# Shaping a minibinder against a retroviral-like aspartic protease

Our target is a retroviral-like aspartic protease family protein from Chloroflexota, or possibly one domain of it. The site spans strands, loops and helix, mixing arginines with hydrophobic side chains. All structures and outcomes here are a model's predictions, plausible but never measured.

The target: MTIFRFGPASGGEPSPIVSIDLTDEISHSTLSNLTALVDTGADGTLIPLNILQEAGFRPSRQRRRFYTAREDQSPEIVIGYSVLLRIGHFELHDVDIYASRSISEIILGRDVLNRLTFTYDGPQSILEILDAG

Our starting binder, the first parent: SFFKGFDFESISKEDLEKLLRLMEAIEEGKTYDDVEDELDELEDDEAYQIFQLFYLLYMSALEGNEKSKERAIELYEKVVDAAERQQ

Co-folded model of the target and the binder:
């Protein structure tokens, strides 16, 4: 079982922050002990471009259009990376994570979250991952 | 170097020429949507990865990121050099 305590996030209440490792399935480079926000409101999993620039990760053929509600109506084209995502002792293979110029923290979206079983315990300020897959 | 893991010499002349056309189209103001179909015809995986990386760096450079600008220029020059060395 893997338990994460809520942590600070921009703008307010303690938030479900988790620790992840990413391994590029193309280059096999690894980024370890990354902090990510669990966000059920996000369609996709995003990573700030700045984090990837120094890591030697290689883009895949994947891309998506991401819209921001507060900006003009033009979407950002975000480029995918095919990764192994480790969270606690769970491993998720073939995860598409998208590099974005417009975010400052890693966002775990529904594309990852729909592959997990977890509990959100507000009174204890914890998120527990029960199963992957 | 930031790009030392890429094997530019393994890419065929045909794919290098396609890659250059795609990169130059972005520099001329074409959008990703404008080039997407030609990009998807690029068979070499490394050439495809190079284009995707160039796109990210170039878009970041347009927003004022000086490191991304330097890297975009370097990447373009490496592709030009490889294309010139091919028969």
């Amino acid at each position: 079982m893997t338990i994460f305590r809520f942590g600070p996030a921009s703008g307010g209440e303690p938030s479900p922050i988790v620790s992840i490792d990413l391994t590029d399935e193309i280059s096999h480079s690894t980024l370890s002990n990354l902090t990510a926000l669990v966000d059920t409101g996000a369609d996709g999993t995003l990573i700030p471009l700045n984090i990837l620039q120094e890591a030697g990760f290689r883009p895949s053929r994947q891309r998506r259009r991401f819209y921001t509600a507060r900006e003009d109506q033009s979407p950002e084209i975000v480029i995918g990376y095919s990764v192994l995502l480790r969270i606690g002792h769970f491993e998720l293979h073939d995860v598409d994570i998208y590099a974005s110029r417009s975010i400052s923290e890693i966002i775990l979206g529904r594309d990852v979250l729909n592959r997990l079983t977890f509990t959100y315990d507000g009174p204890q300020s914890i998120l527990e991952i029960l199963d992957a897959g | 170097s930031f790009f030392k893991g890429f094997d530019f010499e393994s890419i065929s002349k045909e794919d290098l020429e396609k890659l250059l056309r795609l990169m130059e189209a972005i520099e001329e103001g074409k959008t990703y949507d404008d080039v997407e179909d030609e990009l998807d015809e690029l068979e070499d995986d490394e050439a495809y990865q190079i284009f995707q990386l160039f796109y990210l760096l170039y878009m970041s450079a347009l927003e004022g990121n000086e490191k991304s600008k330097e890297r975009a220029i370097e990447l373009y020059e490496k592709v030009v050099d490889a294309a010139e060395r091919q028969q």

Each candidate is made from the best design so far, the parent, and compared with it.

## The isoleucine patch

We begin with Y55N. The binder's Tyr55, on helix 3, lies against target Ile77 and Ile79. The substitution is computed to be strongly unfavorable. The model cannot place this binder reliably, perhaps because a small polar amide covers isoleucines poorly.

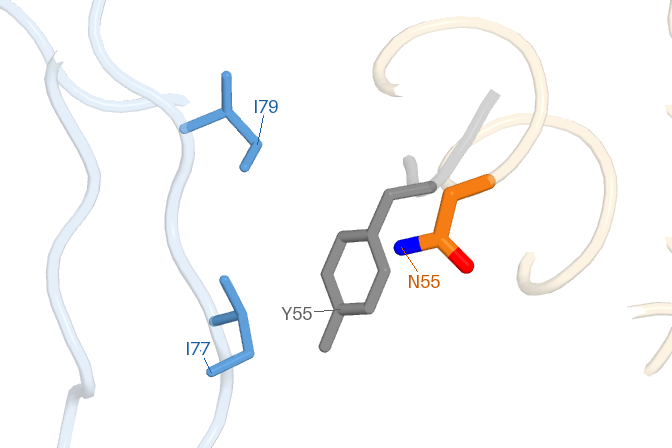
Y55N beside target Ile77 and Ile79, with the old side chain gray, the new one orange and target residues blue. Here and below, any dashes link polar atoms that lie close in one sampled model; the text goes by what most predictions agree on, which may be fewer bonds.

Next comes K30A/Q52A/Y55F/S68G. Besides Tyr55, this changes Gln52, which touches target Pro59 and Ile79 and hydrogen-bonds to the target's Ser60 backbone; Ser68, which bonds to target Gln53; and the noncontacting Lys30. It scores below the parent. Ala52 keeps only Pro59, Phe55 just grazes Ile77, and Gly68 loses its partner. Any of these losses could contribute.

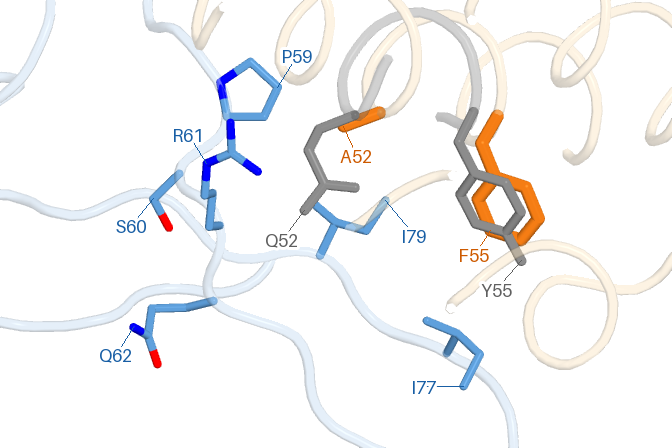
Q52A and Y55F with target residues 59–62, Ile77 and Ile79.

Y32H changes the helix 2 tyrosine that spans target Arg63, Ile77 and Ile79. The calculation strongly disfavors it. Histidine reaches only Ile77, and hydrogen bonds elsewhere disappear. The smaller, more polar ring probably cannot bridge this surface.

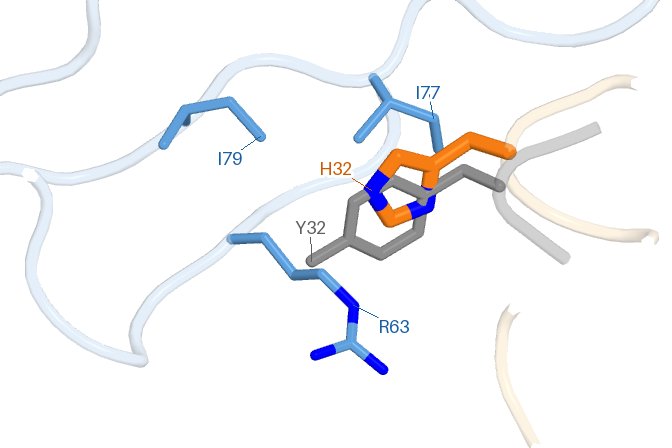
Y32H with target Arg63, Ile77 and Ile79.

Now take K30A alone, at a loop position without a lasting target contact. It is predicted to be neutral. Alanine makes no contact either, so the earlier combination's cost probably came from its other substitutions.

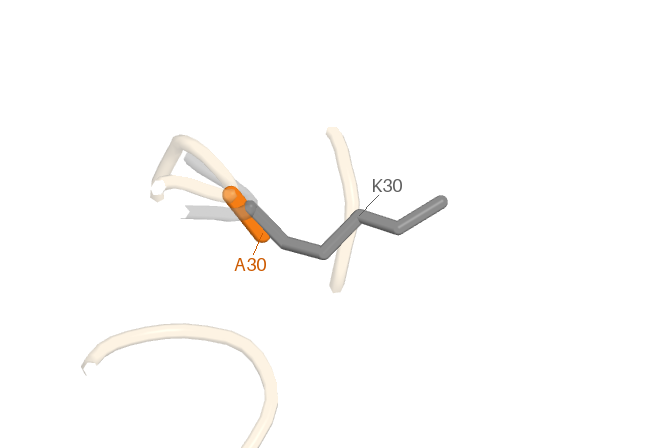
K30A, with no target residue near enough to draw.

## The loop facing Arg61, and helix 3

Consider L42I/D44G/E46L/E77R. In the binder's loop, Leu42 makes a backbone hydrogen bond to target Arg61, which Asp44 brushes. Glu46 forms a salt bridge with target Arg58, while Glu77 has no partner. The set is predicted to be beneficial and becomes the parent. Ile42 keeps the bond and Gly44 still brushes Arg61, but Leu46 only skims Arg58, and binder Gln49 stops bonding to it. These contacts do not explain the gain.

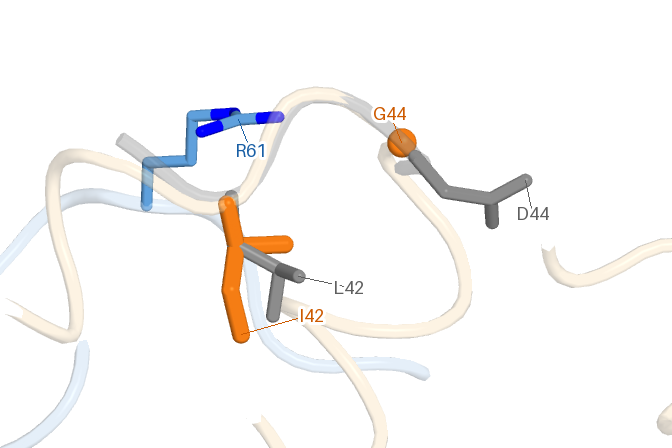
L42I and D44G beside target Arg61.

E9S/Q52D/M59L/K69R alters Gln52 again, along with Met59, which rests on target Arg101, and two noncontacting positions. This candidate scores far below the parent. Leu59 still meets Arg101 and Asp52 still meets Pro59 and Ile79, but the backbone bond is gone and binder Tyr55 leaves both isoleucines. Aspartate lacks glutamine's hydrogen-bond donor, which may be part of the cost.

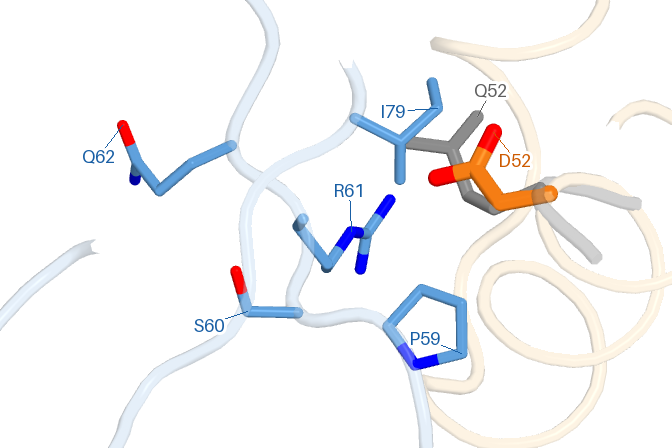
Q52D with target residues 59–62 and Ile79.

## The edge at Gln53 and Glu54

L57N replaces a helix 3 leucine in glancing contact with target Gln53. It is computed to be favorable, and we carry it forward. Asn57 hydrogen-bonds to Gln53, suggesting that this spot prefers a polar partner. Elsewhere on the binder, Gln49 regains its bond to Arg58 and Arg71 meets Gln53, while Phe2 loses Gln53 and Tyr55 loses Ile79.

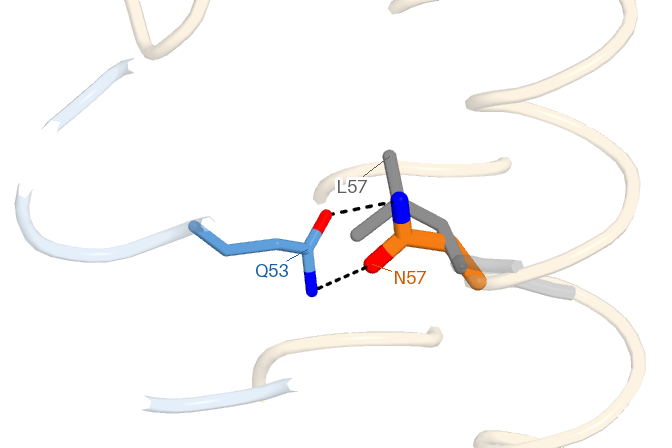
L57N beside target Gln53.

On helix 4 we have K67Q. Lys67 initially formed a salt bridge with target Glu54, but in this parent it merely brushes it. The calculation is indifferent, and the parent stays. Glutamine touches just as lightly, so the charge seems dispensable.

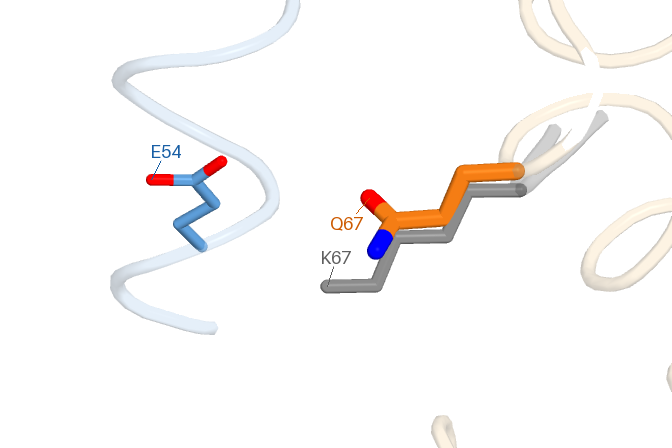
K67Q beside target Glu54.

## Along the arginines

Y32G/D45W/Q49Y/L53Q changes the bridging Tyr32; Asp45, paired with target Arg61; Gln49, which contacts target Arg58 and Pro59; and Leu53, also against Pro59. The prediction is severely deleterious. No dependable binding arrangement emerges. Losing the ring is a suspect, given Y32H, but the four effects cannot be separated.

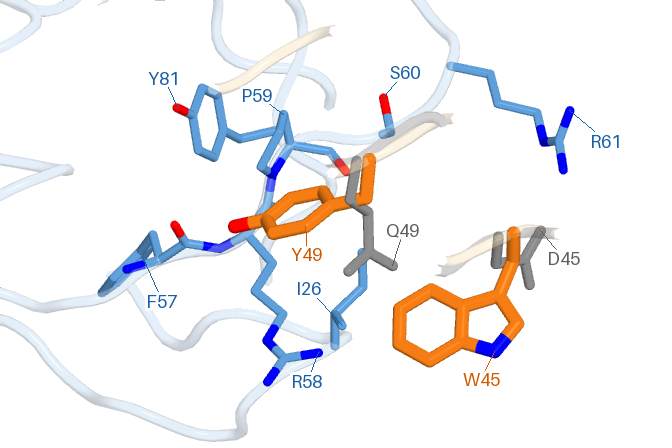
Q49Y and D45W laid onto the parent's pose, with target Ile26, residues 57–61 and Tyr81.

In I42L/G44Q/Y48F/N65D, the first two positions face target Arg61, and Asn65 has no partner. Tyr48 leans on Arg61 and hydrogen-bonds to target Arg63. The candidate scores level with the parent, which we keep. The loop contacts persist, and Phe48 stays on Arg61 without the Arg63 bond, so the ring may matter more than its hydroxyl.

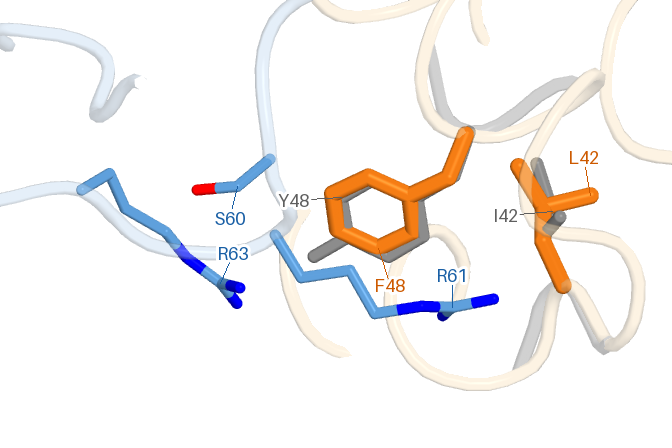
Y48F and I42L with target Ser60, Arg61 and Arg63.

F6A/E36D/I42S/E43F involves Phe6, against target Arg58; Glu36, paired with target Arg63 and Arg65; and two loop residues whose backbones bond to Arg61. It is heavily disfavored by the calculation. Phe43 keeps its bond, but Ser42 disengages, Ala6 hardly reaches Arg58, and the shorter Asp36 pairs only with Arg63. Binder Asp40 also loses its salt bridge. A thinner network around the arginines is a likely cause.

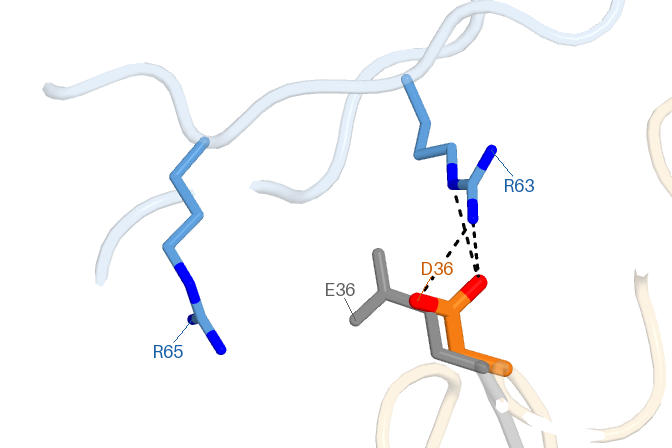
E36D with target Arg63 and Arg65.

## Helix 3 and Arg101

Y48D/Y55H/L56E/S60Q runs along helix 3. Besides the two tyrosines, on Arg61 and Ile77, it replaces Leu56, against target Leu49 and Ile79, and binder Ser60, against Arg101. The result is computed to be very unfavorable. New polar links do form, from Asp48 to target Arg63, Glu56 to Tyr81, and Gln60 to Gln53. Yet His55 disengages, and both Glu56 and binder Tyr32 lose Ile79. The new bonds apparently cannot repay the lost hydrophobic cover.

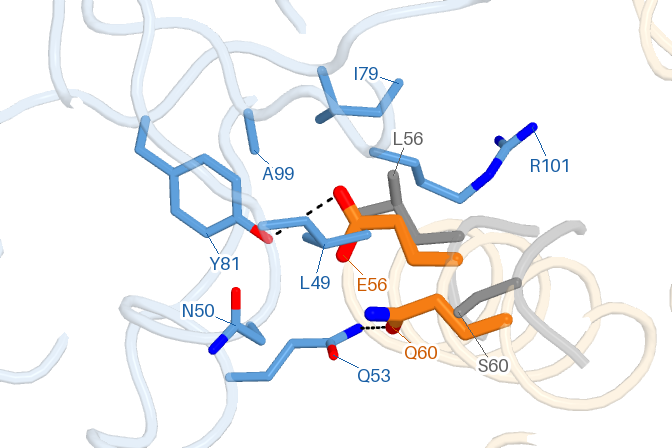
L56E and S60Q amid target residues including Leu49, Gln53, Ile79, Tyr81 and Arg101.

E63D shortens the binder glutamate that pairs with target Arg101. The predicted effect is neutral, leaving the parent in place. Aspartate keeps the salt bridge, so either length seems to serve.

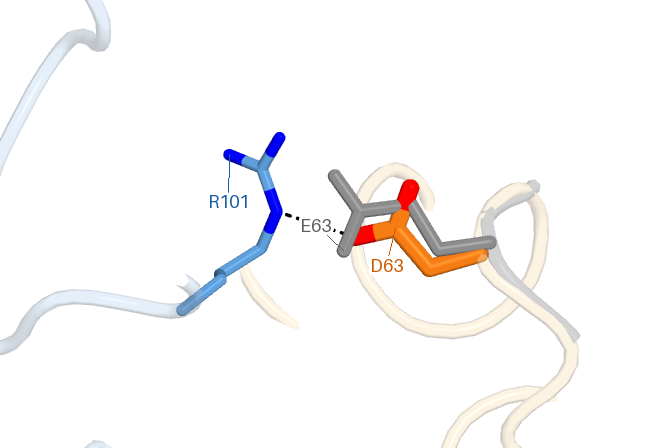
E63D beside target Arg101.

E36R/E43Q/D45N/E63A replaces four acids. Glu36 pairs with target Arg63 and Arg65, Asp45 with Arg61, and Glu63 with Arg101, while Glu43 bonds to Arg61 through its backbone. This scores well below the parent, by a large margin. The model finds no trustworthy placement, plausibly because the arginines lose their countercharges and now face another arginine.

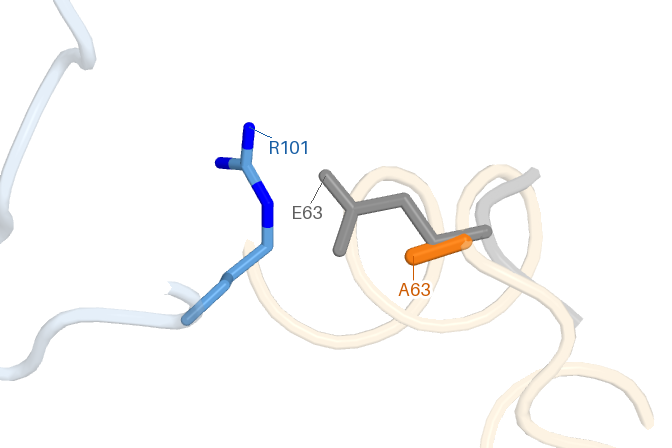
E63A laid onto the parent's pose, beside target Arg101.

## Around Pro59 and Ile79

F6Y/Y32W/I42L/Q52N makes conservative changes to Phe6 on target Arg58, Tyr32 on Arg63 and the isoleucines, Ile42 at Arg61, and Gln52 at Pro59, Ser60 and Ile79. It is predicted to be strongly deleterious. Most contacts survive, although Leu42 and binder Gln49 lose their hydrogen bonds. That hardly explains so large a drop.

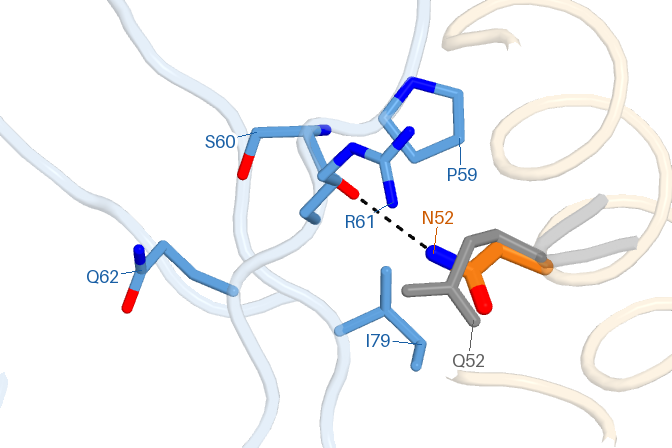
Q52N with target residues 59–62 and Ile79.

Q52A/M59E/S60L/K78L changes that same glutamine, the binder's Met59 and Ser60 against Arg101, and the noncontacting Lys78. The calculation disfavors it. Glu59 gains a salt bridge to Arg101 and Leu60 reaches target Leu49, but Ala52 again loses Ile79 and the backbone bond, which may outweigh those additions.

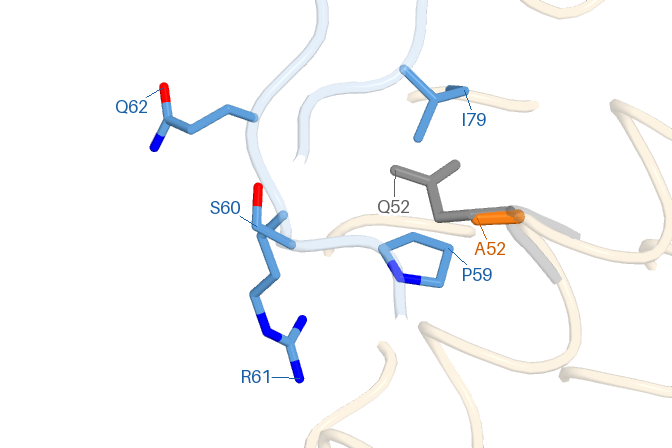
Q52A with target residues 59–62 and Ile79.

L46Y/Y48Q/L56W/K67R replaces Tyr48, on target Arg61 and Arg63; Leu56, on target Leu49 and Ile79; and the residues brushing Arg58 and Glu54. It scores far below the parent. The complex cannot be modelled with confidence. Tryptophan may crowd the leucine's niche, or the ring at 48 may be missed.

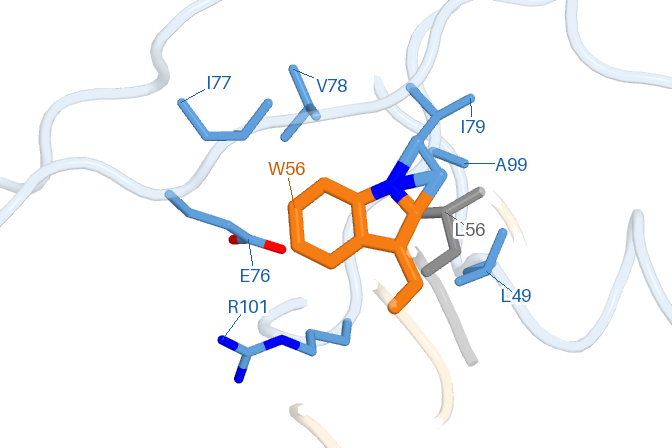
L56W laid among target Leu49, residues 76–79, Ala99 and Arg101.

## What the target wants

The best design carries L42I/D44G/E46L/L57N/E77R and scores far above the start, with a confidently predicted interface.

Its sequence: SFFKGFDFESISKEDLEKLLRLMEAIEEGKTYDDVEDELDEIEGDLAYQIFQLFYLNYMSALEGNEKSKERAIELYRKVVDAAERQQ

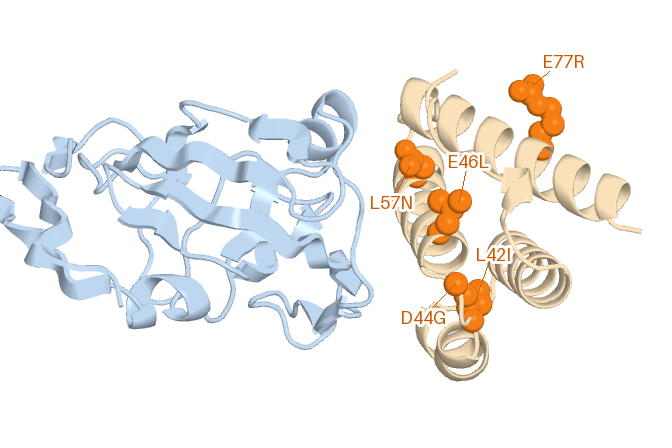
The final complex, target pale blue and binder pale orange, with side chains that differ from the start as orange spheres.

The predictions favor hydrophobic cover over the target's Ile77, Ile79 and Leu49, supplied by binder Tyr32, Tyr55 and Leu56. Single substitutions support both tyrosines, whereas the evidence for Leu56 comes from combinations. So does the evidence for a ring at 48 and for Gln52, which combines nonpolar contact with a bond to the target's backbone.

Around this center, the predictions favor Asn57 facing target Gln53, and acids facing the arginines: binder Asp33, Glu36 and Asp40 toward Arg63 and Arg65, Asp45 toward Arg61, and either acid at 63 toward Arg101. Not every salt bridge appears necessary, since the best design does without those of Glu46 and Lys67. The calculations advise against putting smaller polar residues in place of Tyr32 or Tyr55, stripping the arginines of their partners, and trading hydrophobic cover for extra polar bonds.